Editing a minibinder against ParA

The target is chromosome partitioning protein ParA, with this sequence: MFGFRKKAPENKGADEQEIDRQAESISEKITTLEQELANNPRAGETQKQLMLEYNRALSLFAKSRRFRQEIDPLFIKIDELRNTIRKSI

The starting minibinder is: DFHFSKLSPSRRRTFFRMFDLVFFTLEMITGDKTPVKNFRKFWNRGDVSVREMEKNFLPVFKSSKKKVSSGKPLSEVEDLFKIFLEKLKIAQN

Co-folded model of the target and the binder:
Amino acid sequence: MFGFRKKAPENKGADEQEIDRQAESISEKITTLEQELANNPRAGETQKQLMLEYNRALSLFAKSRRFRQEIDPLFIKIDELRNTIRKSI
Amino acid sequence: DFHFSKLSPSRRRTFFRMFDLVFFTLEMITGDKTPVKNFRKFWNRGDVSVREMEKNFLPVFKSSKKKVSSGKPLSEVEDLFKIFLEKLKIAQN
């Protein structure tokens, strides 16, 4: 418990909690789209939607100390989807 | 003022992937392959600065807004470009 040297509470803390809530929400949307794509791997609209959501997630994750560590795993997913899209005609 | 050739090969590859994603997503939104092709040519020169990256590619998002009926996805990709530029500036140190 007593490694508790927290930053002083500020309006920034409330703003970051809202960013973190949005990041959690978009992570759930990504999971749903990934499940939809698993059921229909060649759905071009689902691939496009998922790539847009990945970009939105990167934008949110970059603004959050909590979610910055999720950026690298997200790039692995992005690379895999991008390679799939490039191989699809 | 920072030249991309001063990044380690691993870092250079990572930043390429970050920016290439931005311009790939812009292509998906607009249907226009020209920005990603221009970015790849720019990146392959290897002897350019972060300032030149900003100067040459930030205006592309403004001109791309004329090609779409909704600007919200485009503004989100533009914000990502700016975030990745800032990360690149920090990585110079």
């Amino acid at each position: 418990m007593f490694g508790f040297r927290k930053k002083a509470p500020e309006n920034k803390g409330a703003d970051e909690q809202e960013i973190d809530r949005q990041a959690e929400s978009i992570s759930e949307k990504i999971t749903t789209l990934e499940q939809e794509l698993a059921n229909n791997p060649r759905a071009g609209e689902t691939q496009k939607q998922l790539m847009l959501e990945y970009n939105r997630a990167l934008s949110l994750f970059a603004k959050s100390r909590r979610f910055r560590q999720e950026i690298d795993p997200l790039f692995i997913k992005i690379d895999e989807l991008r390679n799939t899209i490039r191989k699809s005609i | 003022d920072f030249h991309f050739s001063k990044l380690s090969p691993s870092r250079r590859r990572t930043f390429f992937r970050m920016f290439d994603l931005v311009f790939f997503t812009l292509e998906m939104i607009t249907g226009d392959k020209t920005p990603v092709k221009n970015f790849r040519k720019f990146w392959n020169r290897g002897d350019v600065s972060v300032r030149e990256m900003e100067k040459n590619f930030l205006p592309v998002f403004k001109s791309s807004k004329k090609k779409v009926s909704s600007g919200k996805p485009l503004s989100e990709v533009e914000d990502l470009f700016k975030i990745f530029l800032e990360k690149l500036k920090i990585a110079q140190n």

Every structure and every effect on binding described here is computed, not measured.

Does it hurt binding to change the binder's L to N at position 21 and D to E at position 79? L21 rests against target M51, N55 and I78, while binder D79 has no steady partner. No, the pair is predicted to help, and this design becomes the incumbent, the best so far and the base for further edits. N21 hydrogen bonds to target N55, and E79 forms a salt bridge with target K63, probably thanks to its longer reach. Either edit could supply the gain.

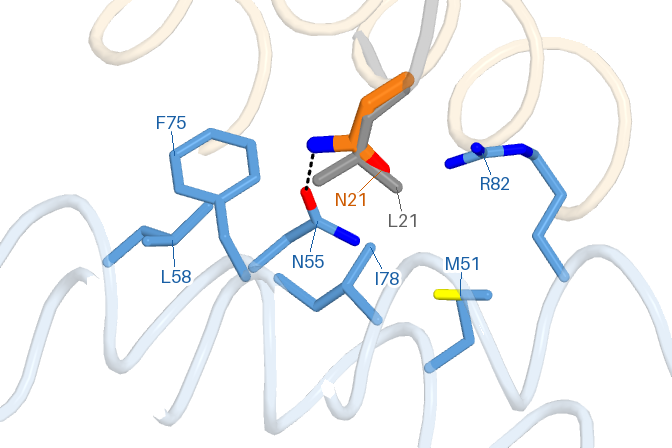
L to N at position 21, with the old side chain gray, the new one orange, and target residues including M51, N55 and I78 blue. Here and below, any dashes link polar atoms that lie close in one sampled model; the text goes by what most predictions agree on, which may be fewer bonds.

Can a variant with R to Y at position 17 and F to Y at position 24 out-bind the incumbent? In the binder's first helix, R17 grazes target D79, and F24 lies against target M51, R82, I85 and R86. No, it is predicted to fall short. Y17 meets target F75, while Y24 bonds to the backbone of target R82 but leaves I85 and R86. The binder shifts, perhaps to accommodate the hydroxyl.

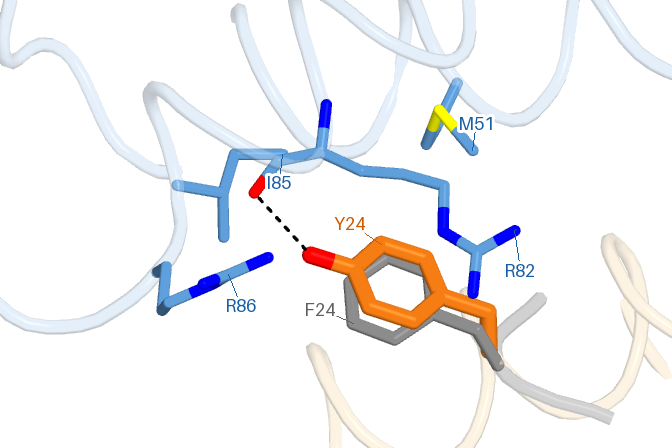
F to Y at position 24, beside target M51, R82, I85 and R86.

What happens with N to Y at position 21 and M to E at position 28? N21 bonds to target N55, and M28 leans on target K48 and M51. Predicted binding drops sharply. No reliable complex emerges, so crowding by tyrosine and the cost of burying glutamate are only guesses.

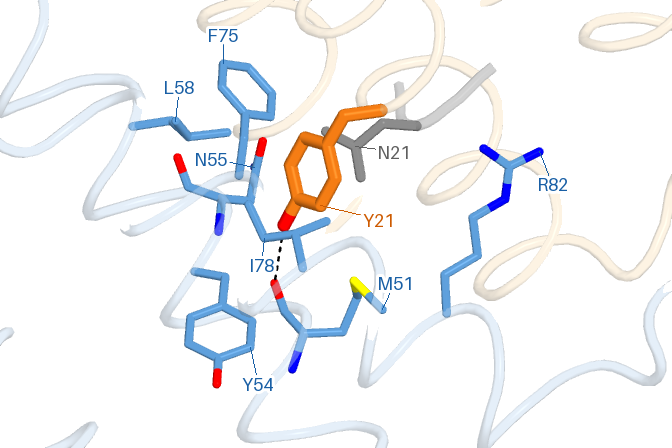
N to Y at position 21, near target M51, Y54 and N55.

Is binding preserved, improved or reduced after N to D at position 21 and F to A at position 84? N21 pairs with target N55, and F84, in the binder's fourth helix, touches target F75. It is greatly reduced in the prediction, with no trustworthy pose. A charge near hydrophobic residues and the loss of an aromatic ring could both be costly.

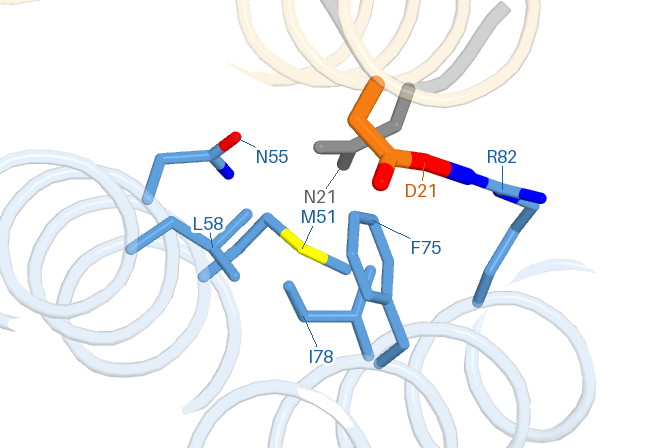
N to D at position 21, near target N55, L58 and F75.

Do M to L at position 18 and D to Q at position 20 harm binding? M18 contacts target F75, and D20 has a salt bridge to target R86. Yes, modelled binding suffers. L18 reaches target L58 as well as F75, but neutral Q20 loses the bridge and binder N21 lets go of target N55. Those polar losses may outweigh the added packing.

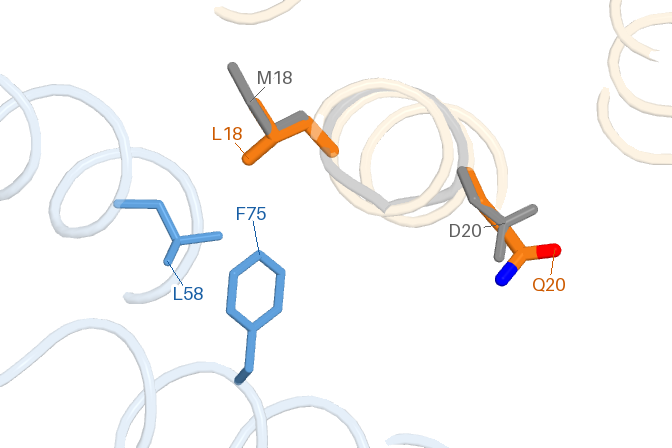
M to L at position 18 and D to Q at position 20, near target L58 and F75, with the old binder overlaid on the new pose.

Can N to V at position 21 with V to E at position 36 beat the incumbent? N21 bonds to target N55, while V36, in the second helix, has no regular contact. No, the variant is expected to bind less well. V21 touches target I78 and E36 pairs with target R86, but valine's side chain cannot hydrogen bond, which may be the larger effect.

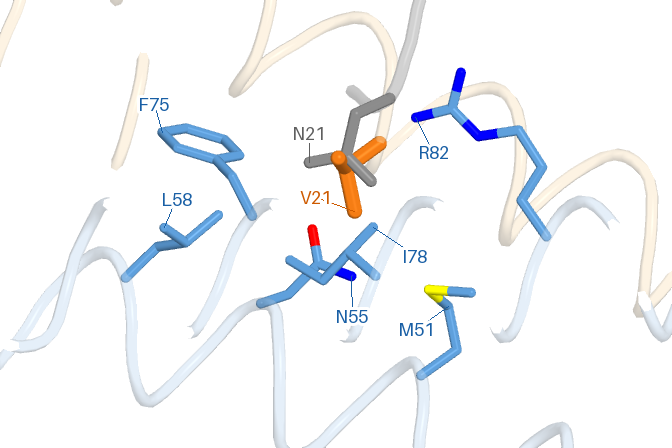
N to V at position 21, near target N55, I78 and R82.

Suppose the step is R to P at position 17 and F to Y at position 84: what happens to binding? R17 skims target D79, and F84 sits against target F75. Computed binding decreases. P17 only brushes target F75, as Y84 does target L58 and F75. Looser packing may contribute, as may proline's tendency to disrupt a helix.

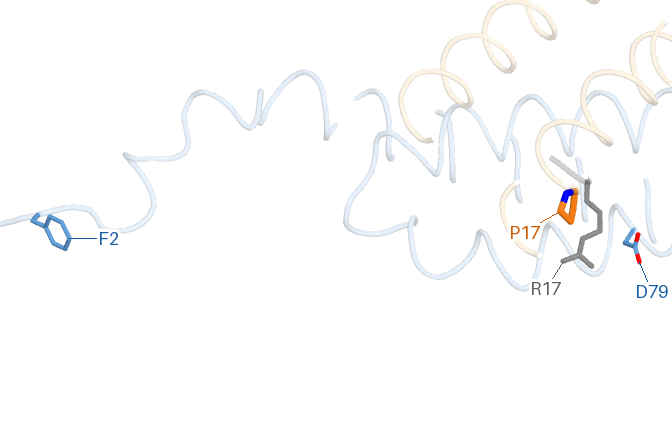
R to P at position 17, with target F2 and D79.

Does binding hold, rise or fall after D to S at position 20 and E to D at position 79? The old residues form salt bridges with target R86 and K63, respectively. It is predicted to hold about level, and the incumbent stays. Neither new residue keeps a steady partner, so these bridges look dispensable. That indirectly points to N21 as the source of the first step's gain.

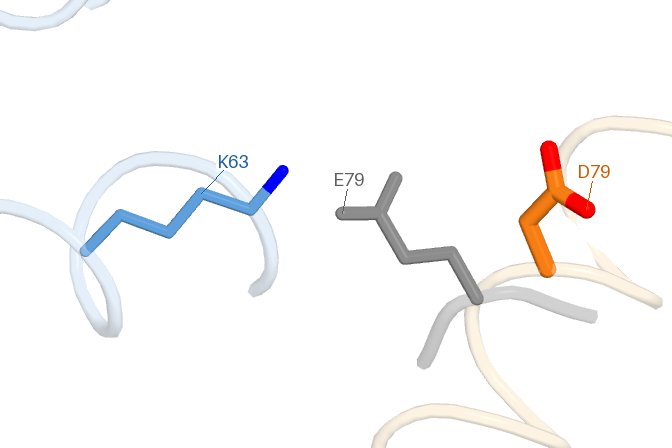
E to D at position 79, opposite target K63.

Is there a penalty for N to E at position 21 and E to K at position 79? These positions currently engage target N55 and K63. Yes, predicted binding suffers badly, and the binder cannot be placed with confidence. Plausibly, E21 brings charge into a sheltered spot while K79 repels target K63.

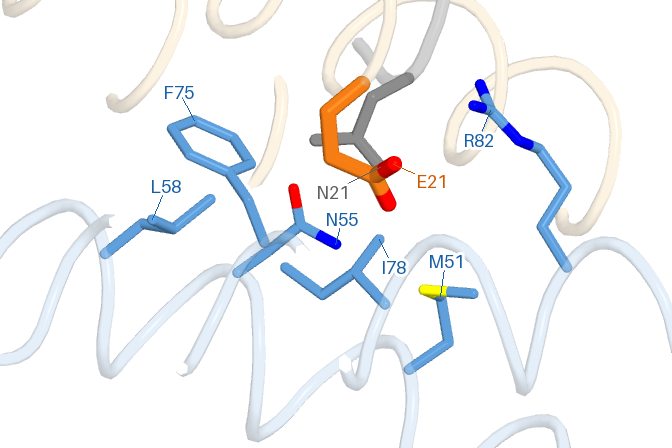
N to E at position 21, near target M51, N55 and I78.

Can M to H at position 18 with F to M at position 84 outdo the incumbent? Both old side chains nestle against target F75. No, modelled binding is weaker. H18 keeps that contact, but M84 has no steady partner. A more polar residue at 18 and a missing ring at 84 probably suit this greasy patch less well.

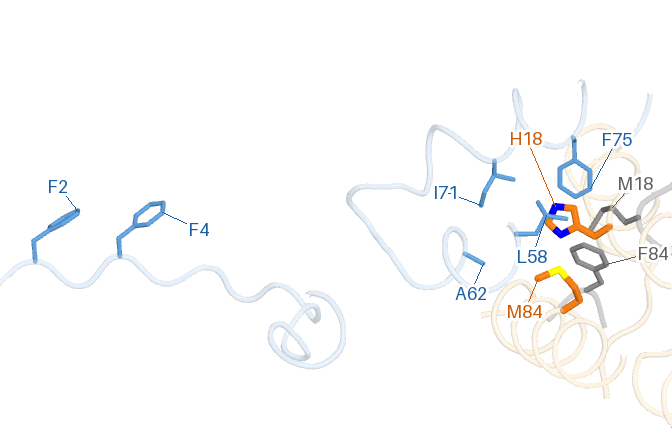
M to H at position 18 and F to M at position 84, near target F4, L58 and F75.

What follows from T to L at position 25 and E to Y at position 76? T25 hydrogen bonds to target N55, and E76 lies along target R56 in a salt bridge. Expected binding falls steeply. There is no dependable structure to inspect, but leucine lacks the hydroxyl and tyrosine the charge that those interactions need.

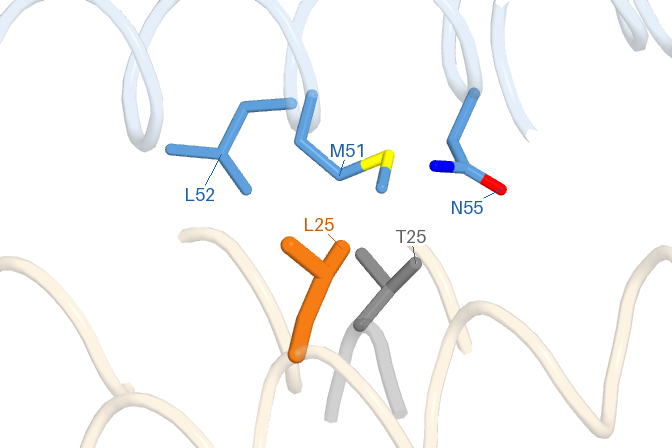
T to L at position 25, beside target M51, L52 and N55.

Is binding kept, strengthened or weakened by F to N at position 24 and I to N at position 83? F24 covers target M51, R82, I85 and R86, and I83 rests on target S59. It is weakened in the model. N24 retains only target R82, and N83 hardly reaches target S59. The binder moves, taking M18 off target F75 and switching N21 from target N55 to R82, which may explain the decline.

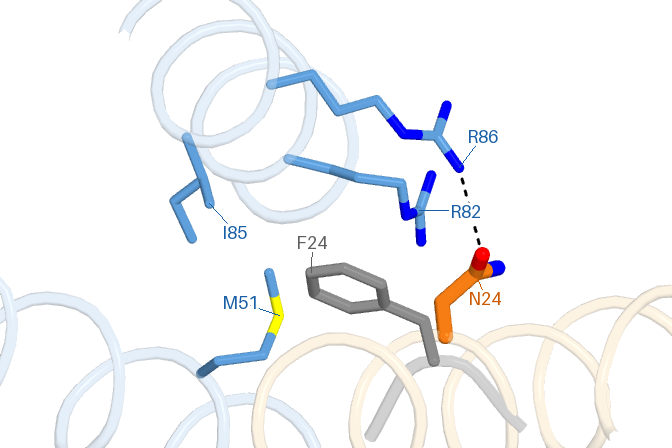
F to N at position 24, beside target M51, R82, I85 and R86.

Do T to S at position 25 and K to R at position 87 cost any binding? T25 bonds to target N55, while K87 has no lasting contact. Yes, computed binding worsens. S25 keeps the bond and R87 grazes target A62, but the pose changes and I83 leaves target S59. Even conservative edits can apparently unsettle the fit.

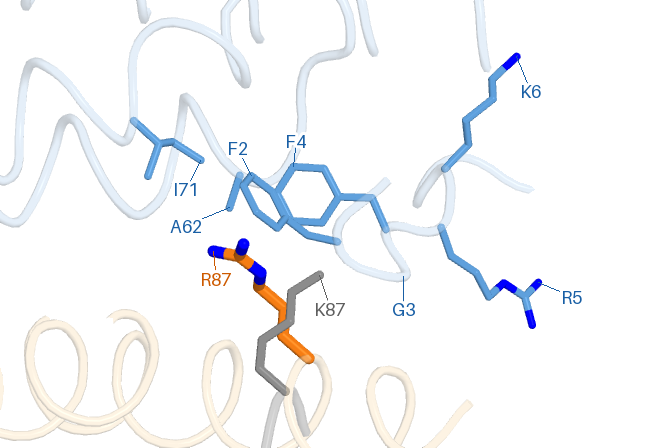
K to R at position 87, near target F4, K6 and A62.

Can T to L at position 14 with F to Y at position 84 bind more tightly than the incumbent? T14 has no settled partner, and F84 touches target F75. No, the prediction puts it behind. L14 picks up target F75 and Y84 bonds to the backbone of target N55. However, N21 loses its own bond to that residue and I83 slips off target S59, seemingly a poor trade.

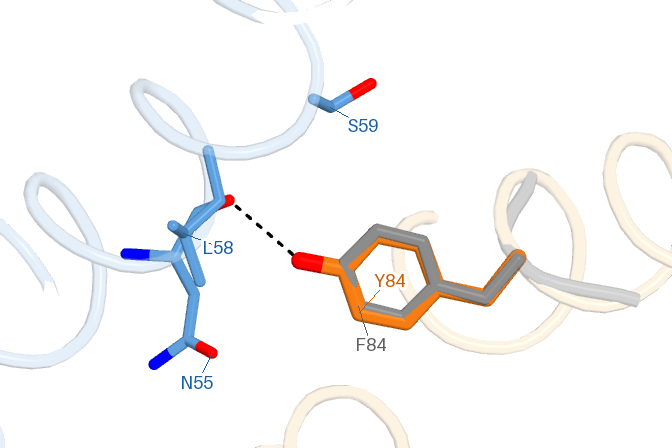
F to Y at position 84, near target N55, L58 and S59, with the old binder overlaid on the new pose.

How does binding respond to F to N at position 24 and K to T at position 87? F24 spans target M51, R82, I85 and R86, while K87 holds nothing steadily. Predicted binding decreases greatly. The binder shifts, N24 touches target R82 and bonds to target R86, N21 gains a bond to target R82, and T87 stays unengaged. These contacts do not explain so large a loss.

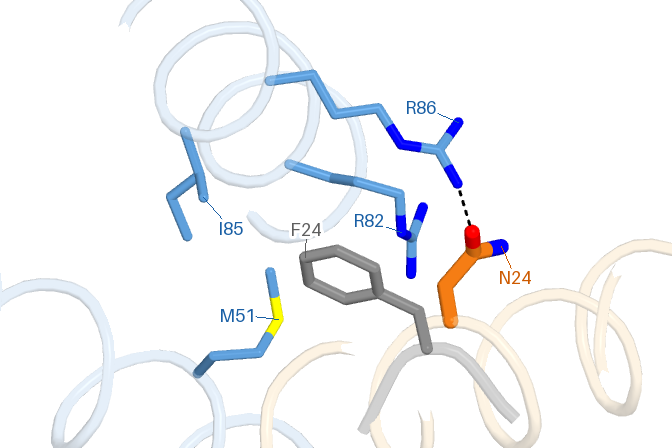
F to N at position 24, with target M51, R82, I85 and R86.

Is binding preserved, improved or reduced following M to W at position 28 and F to M at position 84? M28 fits against target K48 and M51, and F84 against target F75. It is heavily reduced in the model, leaving no credible pose. Tryptophan may be too bulky here, compounding the loss of the ring at 84.

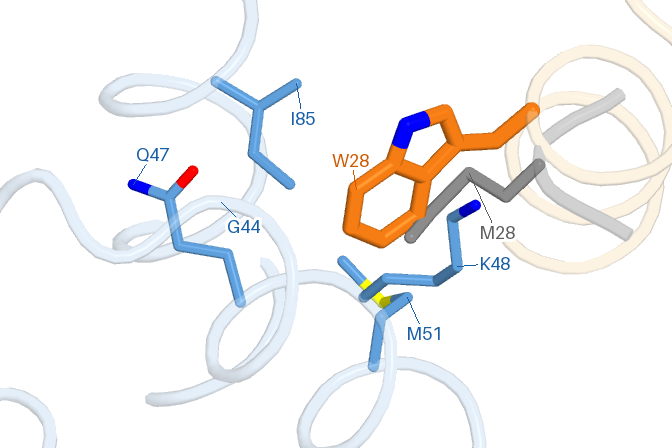
M to W at position 28, near target Q47, K48 and M51.

Do T to H at position 14 and F to M at position 84 hurt binding? T14 lacks a regular contact, whereas F84 meets target F75. Yes, binding is expected to suffer. H14 only skims target F75, which probably cannot make up for M84 losing touch with it.

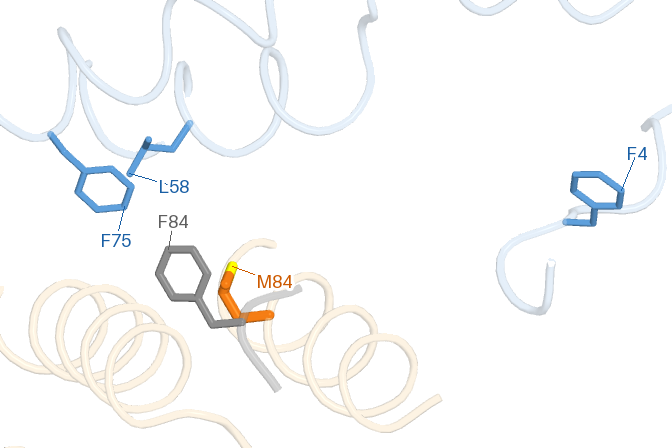
F to M at position 84, near target F4, L58 and F75.

Can R to K at position 17 with F to G at position 24 out-bind the incumbent? R17 lightly touches target D79, and F24 lies across target M51, R82, I85 and R86. Yes, by a wide predicted margin, and this becomes the new incumbent. K17 merely brushes target F75 and D79, but target R82 now hydrogen bonds to the G24 backbone, N21 and T25. Removing the side chain likely lets that arginine settle against the helix in a way that phenylalanine, tyrosine and asparagine obstruct, though the step does not separate its edits.

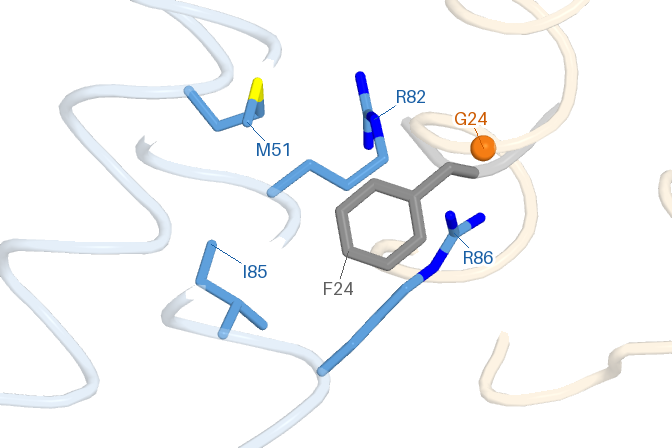
F to G at position 24, beside target M51, R82, I85 and R86.

What happens with R to Q at position 11 and F to L at position 84? In the new incumbent, R11 just reaches target G3, and F84 makes light contact with target L58 and F75. Modelled binding decreases. Neither replacement touches the target steadily, so those faint contacts may matter, or F84 may help support the binder's own fold.

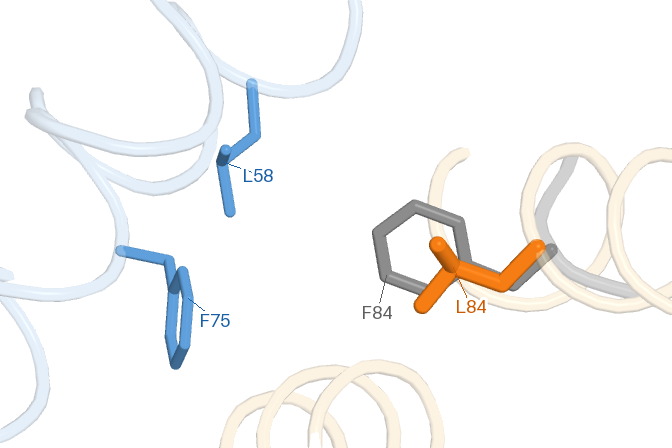
F to L at position 84, near target L58 and F75.

The best design overall carries R to K at position 17, L to N at position 21, F to G at position 24 and D to E at position 79. It is predicted to bind far better than the start, with a confidently modelled interface.

Its sequence is: DFHFSKLSPSRRRTFFKMFDNVFGTLEMITGDKTPVKNFRKFWNRGDVSVREMEKNFLPVFKSSKKKVSSGKPLSEVEELFKIFLEKLKIAQN

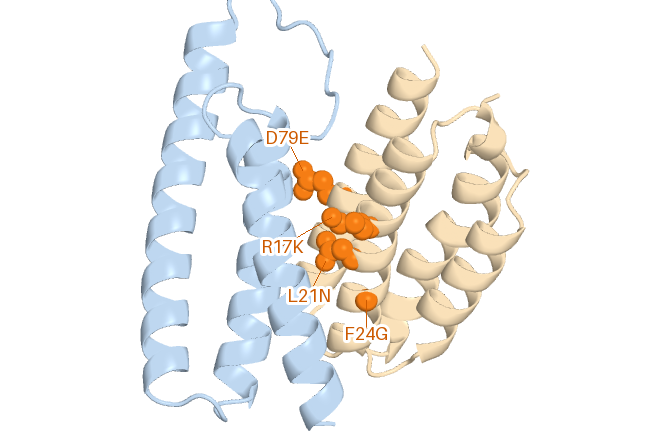
The final complex, with the target pale blue, the binder pale orange and side chains that differ from the start as orange spheres.

The predictions favor a compact polar center on the binder's first helix. N21 and T25 offer uncharged hydrogen bonding groups to target N55 and R82, and glycine at 24 appears to give that arginine room. Hydrophobic side chains surround this center: M18 on target F75, M28 on target K48, M51 and L52, L80 on target N55, L58 and S59, and I83 on target S59. Acidic E27, E76 and E79 pair with target R86, R56 and K63, respectively, although the last bridge seems optional.

The predictions disfavor acidic or aromatic residues at 21, leucine at 25, glutamate or tryptophan at 28, and tyrosine or asparagine at 24. They also favor keeping E76 and F84, since every variant replacing either fares worse. Because the edits always come in pairs, these preferences are inferences, best supported where different steps agree.